# Fitting a nanobody to a DUF5655 domain

The nanobody covers a mostly helical surface of a bacterial DUF5655 domain-containing protein, where hydrophobic side chains lie among charged and polar ones. All structures and outcomes here are computed, and none has been tested experimentally.

Target: MGNHVEIETFIDQWPESSNGCQAVFSRLYDFLKRLSGTRIEFHARPGITYSLRGVPQNDSHYPLFVMIDVIDDQPRWLSVCFYEQLVNDAEGRGDTVPGGLLGEDGLCFDVESEDEELIHYLMQLIAEACEAVGE

Starting nanobody: QVQLAETGGGLVQPGGARTLSCAASESFDNFDVVGWYRQAPGKPRELVAEILGKTFKNYGDSLKGRFTISRDNAANTVNLQMNNLAPEDTALYYCNAGRYIPSGSEDYWGQGTQVTVSS

A model of the two together, with the target as the first chain:
């Protein structure tokens, strides 16, 4: 659906960096692609952010279930955001960011390295959000 | 060296039901994806059902409703309930578990358990 060639090109053209965020973004993208009943949107603002969004295929109260933003700093890093109502952050790892999710408050996670525990925790939250948005 | 072991296969009459179970040598919580595939003779292996991120369930085409995947955390098993079985469901059923890693993915497969639907 949609933007996969553009997203894969974006990953391939990622500036070289030692922090591993290209690999993290690619892993989260591969996981996101596997979720049935969803679409992926990609919104690029070069030099500022590149927004990968998981979107429910049918109409929902929420416009997306996850937003994975690449912050175009040196080096690049990721901000992964959810609406608080879609996930249970049982480990308390996220921060509420006022207006951080399409003008609404978001529960957001900063990813600045290949933190394996955080990455797998985020996959769990993405799956939870995807399920919740379809209810 | 993850070991997956399927049980519950066998001969079933059309319209019957059967539950398959997959046990693992380590906690299923260590995987991003767990599930069931099947392969009939002369056909490609196909997805039956899987659980992503411990909660989200995918099913193969036209199997949702008849087949249900679940986890039993206390038993550390991944189970497949199959209802209203038809000869077309005859296949070798495989447990699969996978994890995303920096170098791609790691996937583990069981040896499979045969389900045969006959008249």
């Amino acid at each position: 659906m949609g933007n996969h060639v553009e997203i894969e090109t974006f990953i391939d053209q990622w500036p070289e960096s030692s922090n591993g965020c290209q690999a993290v973004f690619s892993r989260l993208y591969d996981f996101l692609k596997r979720l049935s009943g969803t679409r992926i949107e990609f919104h690029a603002r070069p030099g500022i952010t590149y927004s990968l969004r998981g979107v429910p295929q049918n109409d929902s109260h929420y416009p997306l279930f996850v937003m994975i933003d690449v912050i175009d700093d040196q080096p690049r890093w990721l901000s992964v955001c959810f609406y608080e109502q879609l996930v249970n952050d049982a480990e308390g790892r996220g921060d509420t960011v006022p207006g951080g999710l399409l003008g609404e408050d978001g529960l957001c996670f900063d990813v600045e390295s290949e933190d394996e525990e955080l990455i797998h925790y985020l996959m769990q939250l993405i799956a939870e959000a995807c399920e919740a948005v379809g209810e | 060296q993850v070991q997956l072991a399927e049980t519950g296969g066998g001969l079933v009459q059309p319209g019957g039901a059967r539950t398959l179970s997959c046990a693992a040598s380590e906690s299923f919580d260590n995987f991003d994806v767990v599930g069931w595939y099947r392969q009939a003779p002369g056909k490609p292996r196909e997805l039956v059902a899987e659980i992503l991120g411990k909660t989200f369930k995918n099913y193969g085409d036209s199997l949702k409703g008849r087949f249900t995947i679940s986890r039993d955390n206390a038993a550390n098993t991944v189970n497949l309930q199959m209802n209203n079985l038809a000869p077309e469901d005859t296949a070798l059923y495989y447990c699969n578990a996978g994890r995303y890693i920096p170098s791609g993915s790691e996937d583990y497969w069981g040896q499979g358990t045969q389900v045969t639907v006959s008249s």

Numbering is sequential along each chain, not by an antibody scheme. One helical stretch of the target presents Arg27, Asp30, Phe31 and Arg34, followed by loop residues Leu35 and Ser36. Another runs from His120 to Glu131, preceded by Glu114 in a loop. Every swap is in the nanobody, and each trial modifies the incumbent, the best design so far.

## 1. Lys54Leu and Ile101Val

Lys54, in CDR2, hydrogen-bonds to target Gln124, while Ile101, in CDR3, grazes target Arg27. Predicted affinity increases, and both swaps are kept. Leu54 lies against Gln124, and Val101 still brushes Arg27. Nonpolar contact may serve better here than a flexible lysine's hydrogen bond, although neither swap is tested alone.

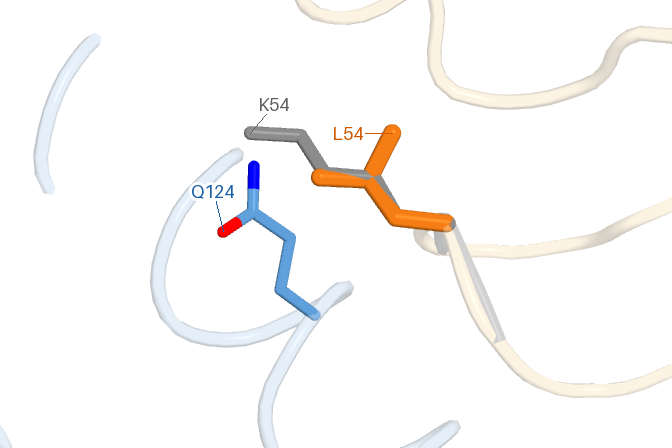
Lys54Leu beside target Gln124, with the old side chain gray, the new one orange and target residues blue. Throughout, dashed lines are the polar contacts of just the one model drawn; the discussion ignores those that don't recur across predictions.

## 2. Glu50Tyr and Tyr100His

Glu50 forms a salt bridge with target Arg34. Tyr100 hydrogen-bonds to that arginine, rests against target Asp30, Phe31 and Met123, and bonds to Arg27 through its backbone. The predicted effect is strongly negative, with no reliable binding geometry. Altering both partners of Arg34 probably disrupts a central anchor.

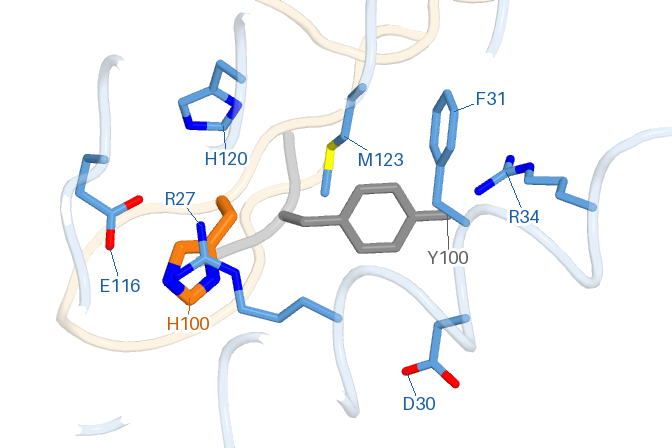
Tyr100His overlaid on the incumbent's pose, near target Arg27, Asp30, Phe31, Arg34 and Met123.

## 3. Leu52Pro, Thr55Gly and Phe56Tyr

Leu52 contacts target Phe31, Arg34 and Leu35. Thr55 skims target Ala127, Glu128 and Glu131, and Phe56 covers Leu35, Ala127, Cys130 and Glu131. Predicted affinity falls sharply, and the nanobody's placement becomes uncertain. Proline and glycine could reshape CDR2, while tyrosine brings a hydroxyl to a largely nonpolar patch.

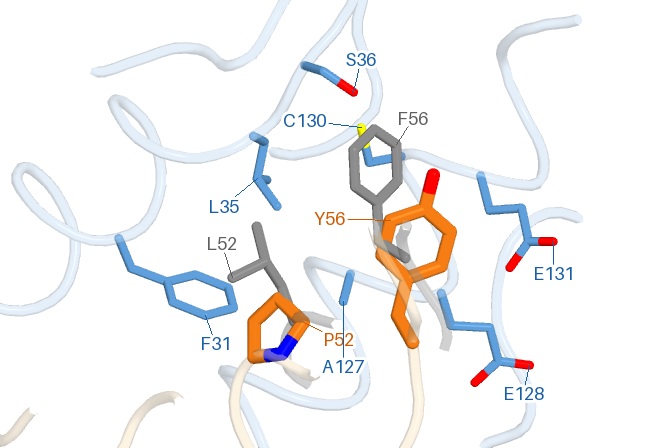
Phe56Tyr and Leu52Pro near target Phe31, Leu35, Ala127, Cys130 and Glu131.

## 4. Leu52Asp, Asn58Phe and Val101Gln

Leu52 sits by target Phe31 and Leu35, and Val101 at the fringe by Arg27. Asn58 hydrogen-bonds to the target backbone at Arg34 and Ser36, and to the Ser36 side chain. The combination is predicted to be very damaging, and yields no dependable complex. Aspartate likely suits hydrophobic neighbors poorly, and phenylalanine cannot replace an amide's hydrogen bonds.

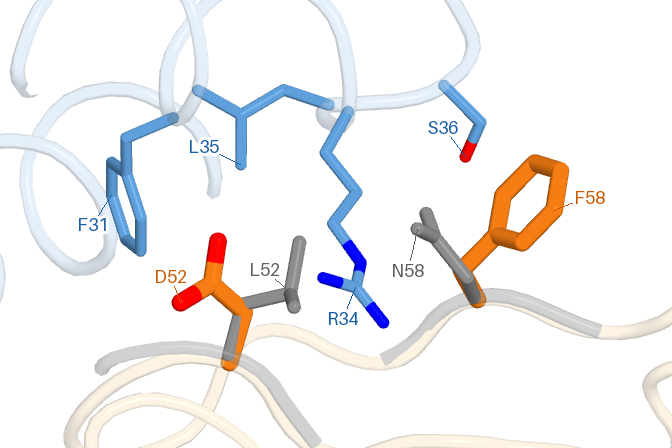
Leu52Asp and Asn58Phe overlaid on the incumbent's pose, with target Phe31, Arg34, Leu35 and Ser36.

## 5. Val101Ser

Val101 makes only glancing contact with target Arg27. Predicted affinity is much lower, and the binding mode is unresolved. So slight a contact does not explain this; valine may help shape CDR3 next to Tyr100.

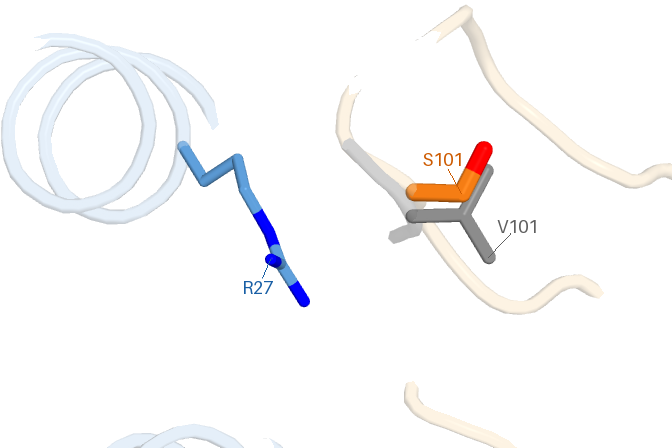
Val101Ser overlaid on the incumbent's pose, beside target Arg27.

## 6. Asn58Ile, Tyr100Thr and Pro102Ile

Asn58 bonds to the target at Arg34 and Ser36, Tyr100 spans Asp30 to Met123, and Pro102 now leans on Arg27. The set is computed to be highly unfavorable, leaving no trustworthy pose. Isoleucine has no side-chain hydrogen bonds to offer, and threonine lacks tyrosine's reach, so either could contribute.

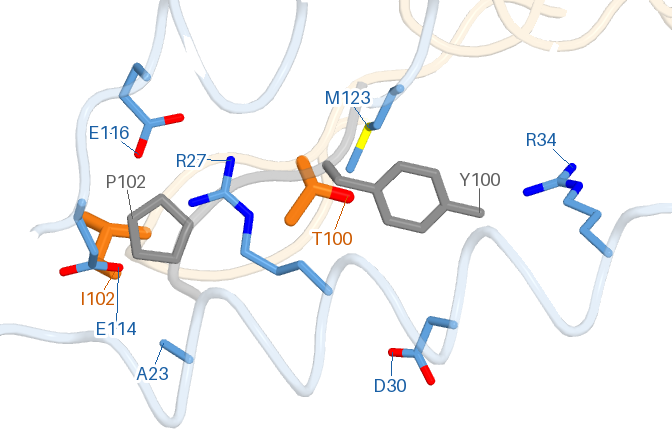
Tyr100Thr and Pro102Ile overlaid on the incumbent's pose, near target Arg27, Asp30, Arg34, Glu114 and Met123.

## 7. Lys57Asn

Lys57 only brushes target Ser36. Predicted affinity decreases steeply, and the nanobody has no well-defined position. The contacts offer no explanation, though an effect on CDR2 shape or charge is possible.

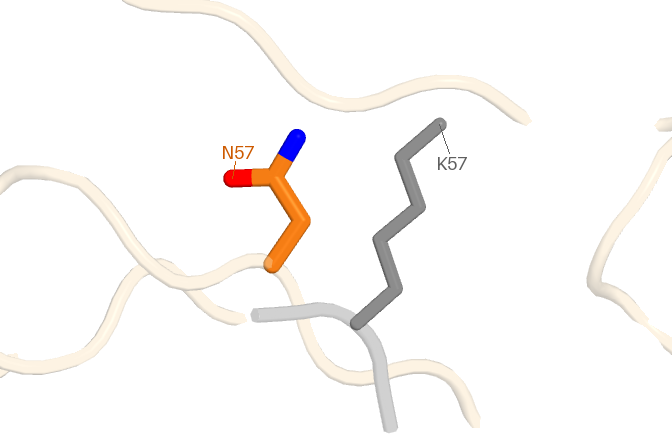
Lys57Asn, with no target residue near enough to draw.

## 8. Leu54Trp, Phe56Arg and Lys57His

Leu54 rests on target Gln124, Phe56 fills the patch around Ala127 and Cys130, and Lys57 borders Ser36. The predicted effect is markedly negative, with no credible docking. Tryptophan's bulk, arginine's charge on a nonpolar patch or the loss of Lys57 could each be responsible.

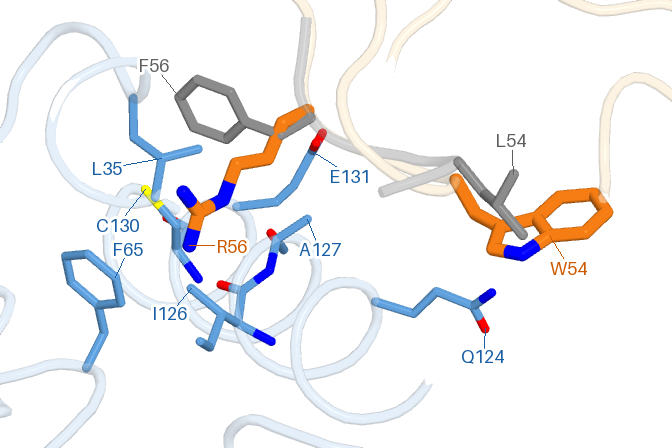
Phe56Arg and Leu54Trp overlaid on the incumbent's pose, near target Leu35, Gln124, Ala127, Cys130 and Glu131.

## 9. Leu54Arg and Tyr100Glu

Leu54 contacts target Gln124, and Tyr100 lies across Asp30, Phe31 and Met123 while bonding to Arg34 and Arg27. Predicted affinity is lower. Arg54 still meets Gln124, but Glu100 keeps only the backbone bond to Arg27 and puts negative charge near Asp30. Repulsion and lost aromatic packing are likely causes, though Arg54 may share the blame.

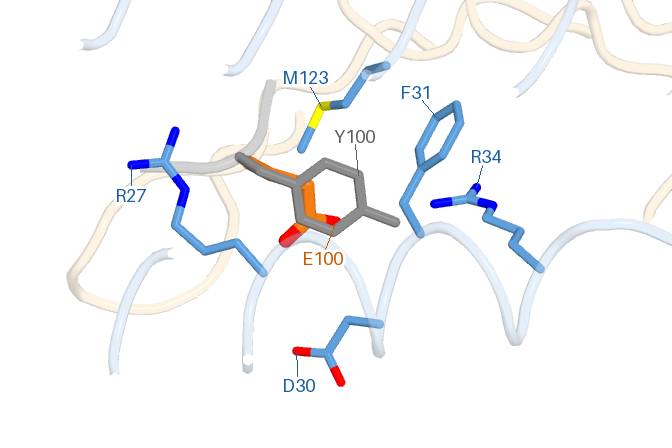
Tyr100Glu among target Arg27, Asp30, Phe31, Arg34 and Met123.

## 10. Leu54Gly

Leu54's side chain lies along target Gln124. This swap is predicted to be severely damaging, and no convincing complex emerges. Glycine removes that side chain and probably loosens CDR2.

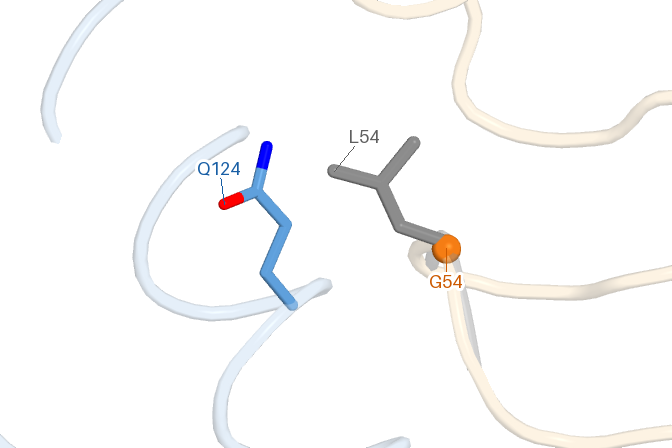
Leu54Gly overlaid on the incumbent's pose, beside target Gln124.

## 11. Leu54Gln, Phe56Tyr and Asn58Ser

Leu54 meets target Gln124, Phe56 covers Leu35 and Cys130, and Asn58 bonds to Arg34 and Ser36. Predicted affinity drops greatly, and the pose is doubtful. Added polarity at 54 and 56 may weaken packing, and serine may be too short to reach the target loop.

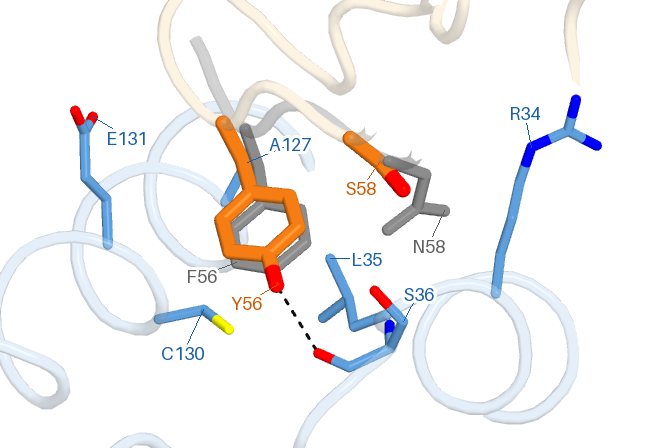
Phe56Tyr and Asn58Ser near target Arg34, Leu35, Ser36, Ala127 and Cys130.

## 12. Asp32Asn, Thr55Ser and Asn58Gln

Asp32, in CDR1, hydrogen-bonds to target His120 and touches Met123. Thr55 skims Glu131 and its neighbors, and Asn58 bonds to Arg34 and Ser36. The trio is computed to be favorable and is carried forward.

Asn32 keeps its predecessor's contacts and adds target Phe31, Ser55 hydrogen-bonds to Glu131, and Gln58 retains its bonds while also nestling against Ser36. Elsewhere, nanobody Asp29 gains a backbone bond to His120, and Pro102 regains contact with Glu114. Extending the polar network while preserving existing bonds plausibly helps, but no swap can claim sole credit.

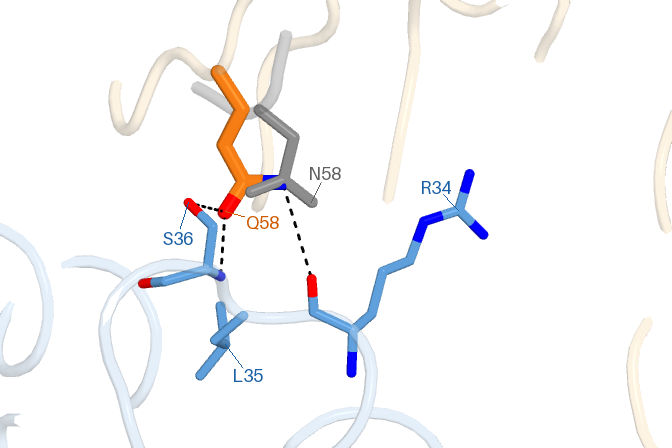
Asn58Gln beside target Arg34, Leu35 and Ser36.

## 13. Phe56Leu

Phe56 contacts target Leu35, Ala127, Cys130 and Glu131. The predicted effect is positive, so Leu56 joins the incumbent. It keeps all but Leu35, while nanobody Leu52 also loses Leu35 and Asn32 loses Phe31. Lost contacts do not explain a gain; perhaps the smaller hydrophobic side chain sits more comfortably against the helix.

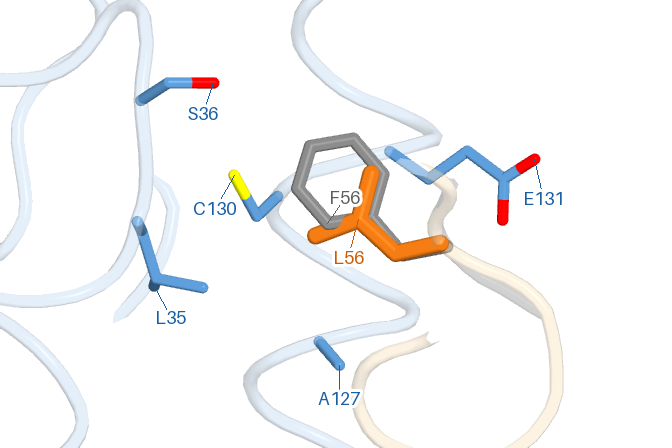
Phe56Leu near target Leu35, Ala127, Cys130 and Glu131.

## 14. Asp29Leu and Pro102Ser

Asp29 bonds through its backbone to target His120, and Pro102 rests against Arg27 and Glu114. The pair is predicted to be advantageous and is retained. Leu29 preserves the backbone bond, Ser102 hydrogen-bonds to Glu114, and nanobody Asn32 recovers Phe31. A hydroxyl probably suits the glutamate better than proline's ring, though Leu29 may also contribute.

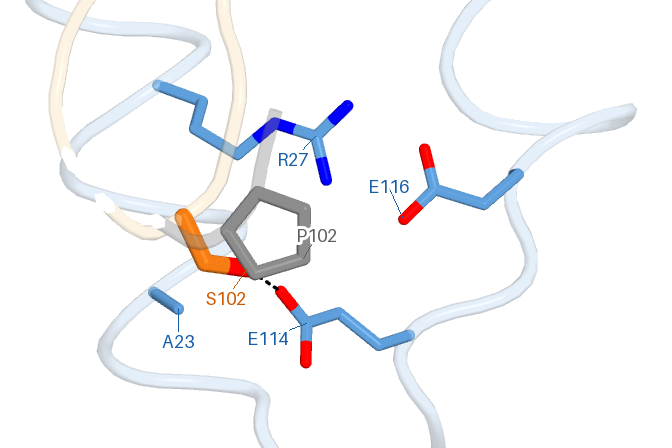
Pro102Ser near target Ala23, Arg27, Glu114 and Glu116.

## 15. Gln58Asn

Gln58 hydrogen-bonds to the target backbone at Arg34 and Ser36, and both bonds to and rests against Ser36 itself. Predicted affinity is far lower. Asn58 merely grazes Ser36. Since asparagine made those hydrogen bonds in earlier designs, the intervening swaps may have shifted CDR2 enough to require the longer amide.

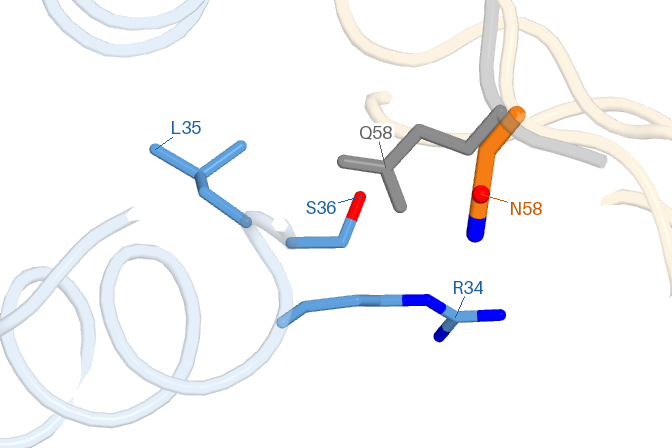
Gln58Asn beside target Arg34, Leu35 and Ser36.

## What the target wants from a binder

The best design comes from trial 14, with a confidently modelled interface and much higher predicted affinity than the start. It carries Asp29Leu, Asp32Asn, Lys54Leu, Thr55Ser, Phe56Leu, Asn58Gln, Ile101Val and Pro102Ser.

Final nanobody: QVQLAETGGGLVQPGGARTLSCAASESFLNFNVVGWYRQAPGKPRELVAEILGLSLKQYGDSLKGRFTISRDNAANTVNLQMNNLAPEDTALYYCNAGRYVSSGSEDYWGQGTQVTVSS

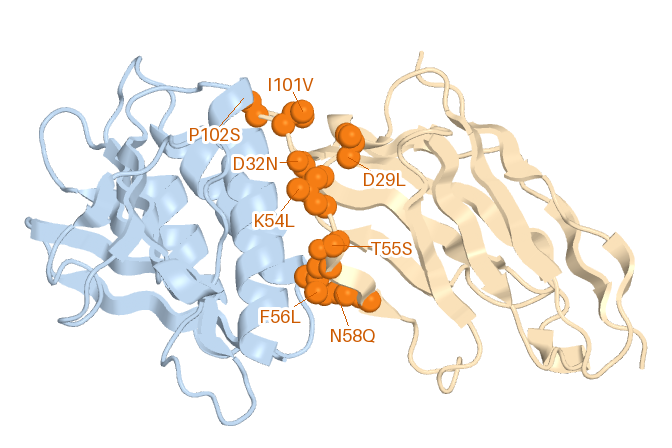
The final complex, with the target pale blue, the nanobody pale orange and changed side chains as orange spheres.

The predictions favor surrounding target Arg34 with an acid at nanobody position 50, hydrogen-bonding tyrosines at 37 and 100, and nonpolar Val33 and Leu52. Tyr100 also covers target Phe31 and Met123. Leucines suit position 54, against Gln124, and 56, against Ala127 and Cys130. Around this core, the favored polar partners are Asn32 for target His120, Ser55 for Glu131, Gln58 for the Ser36 loop and Ser102 for Glu114.

The predictions argue against glycine at 54, serine at 101, asparagine at 57 and, in the final setting, a shorter amide at 58. With less certainty, because these swaps come in groups, they also disfavor replacing Glu50 or Tyr100, placing an acid near target Asp30, and putting charged or polar groups at 52 or 56.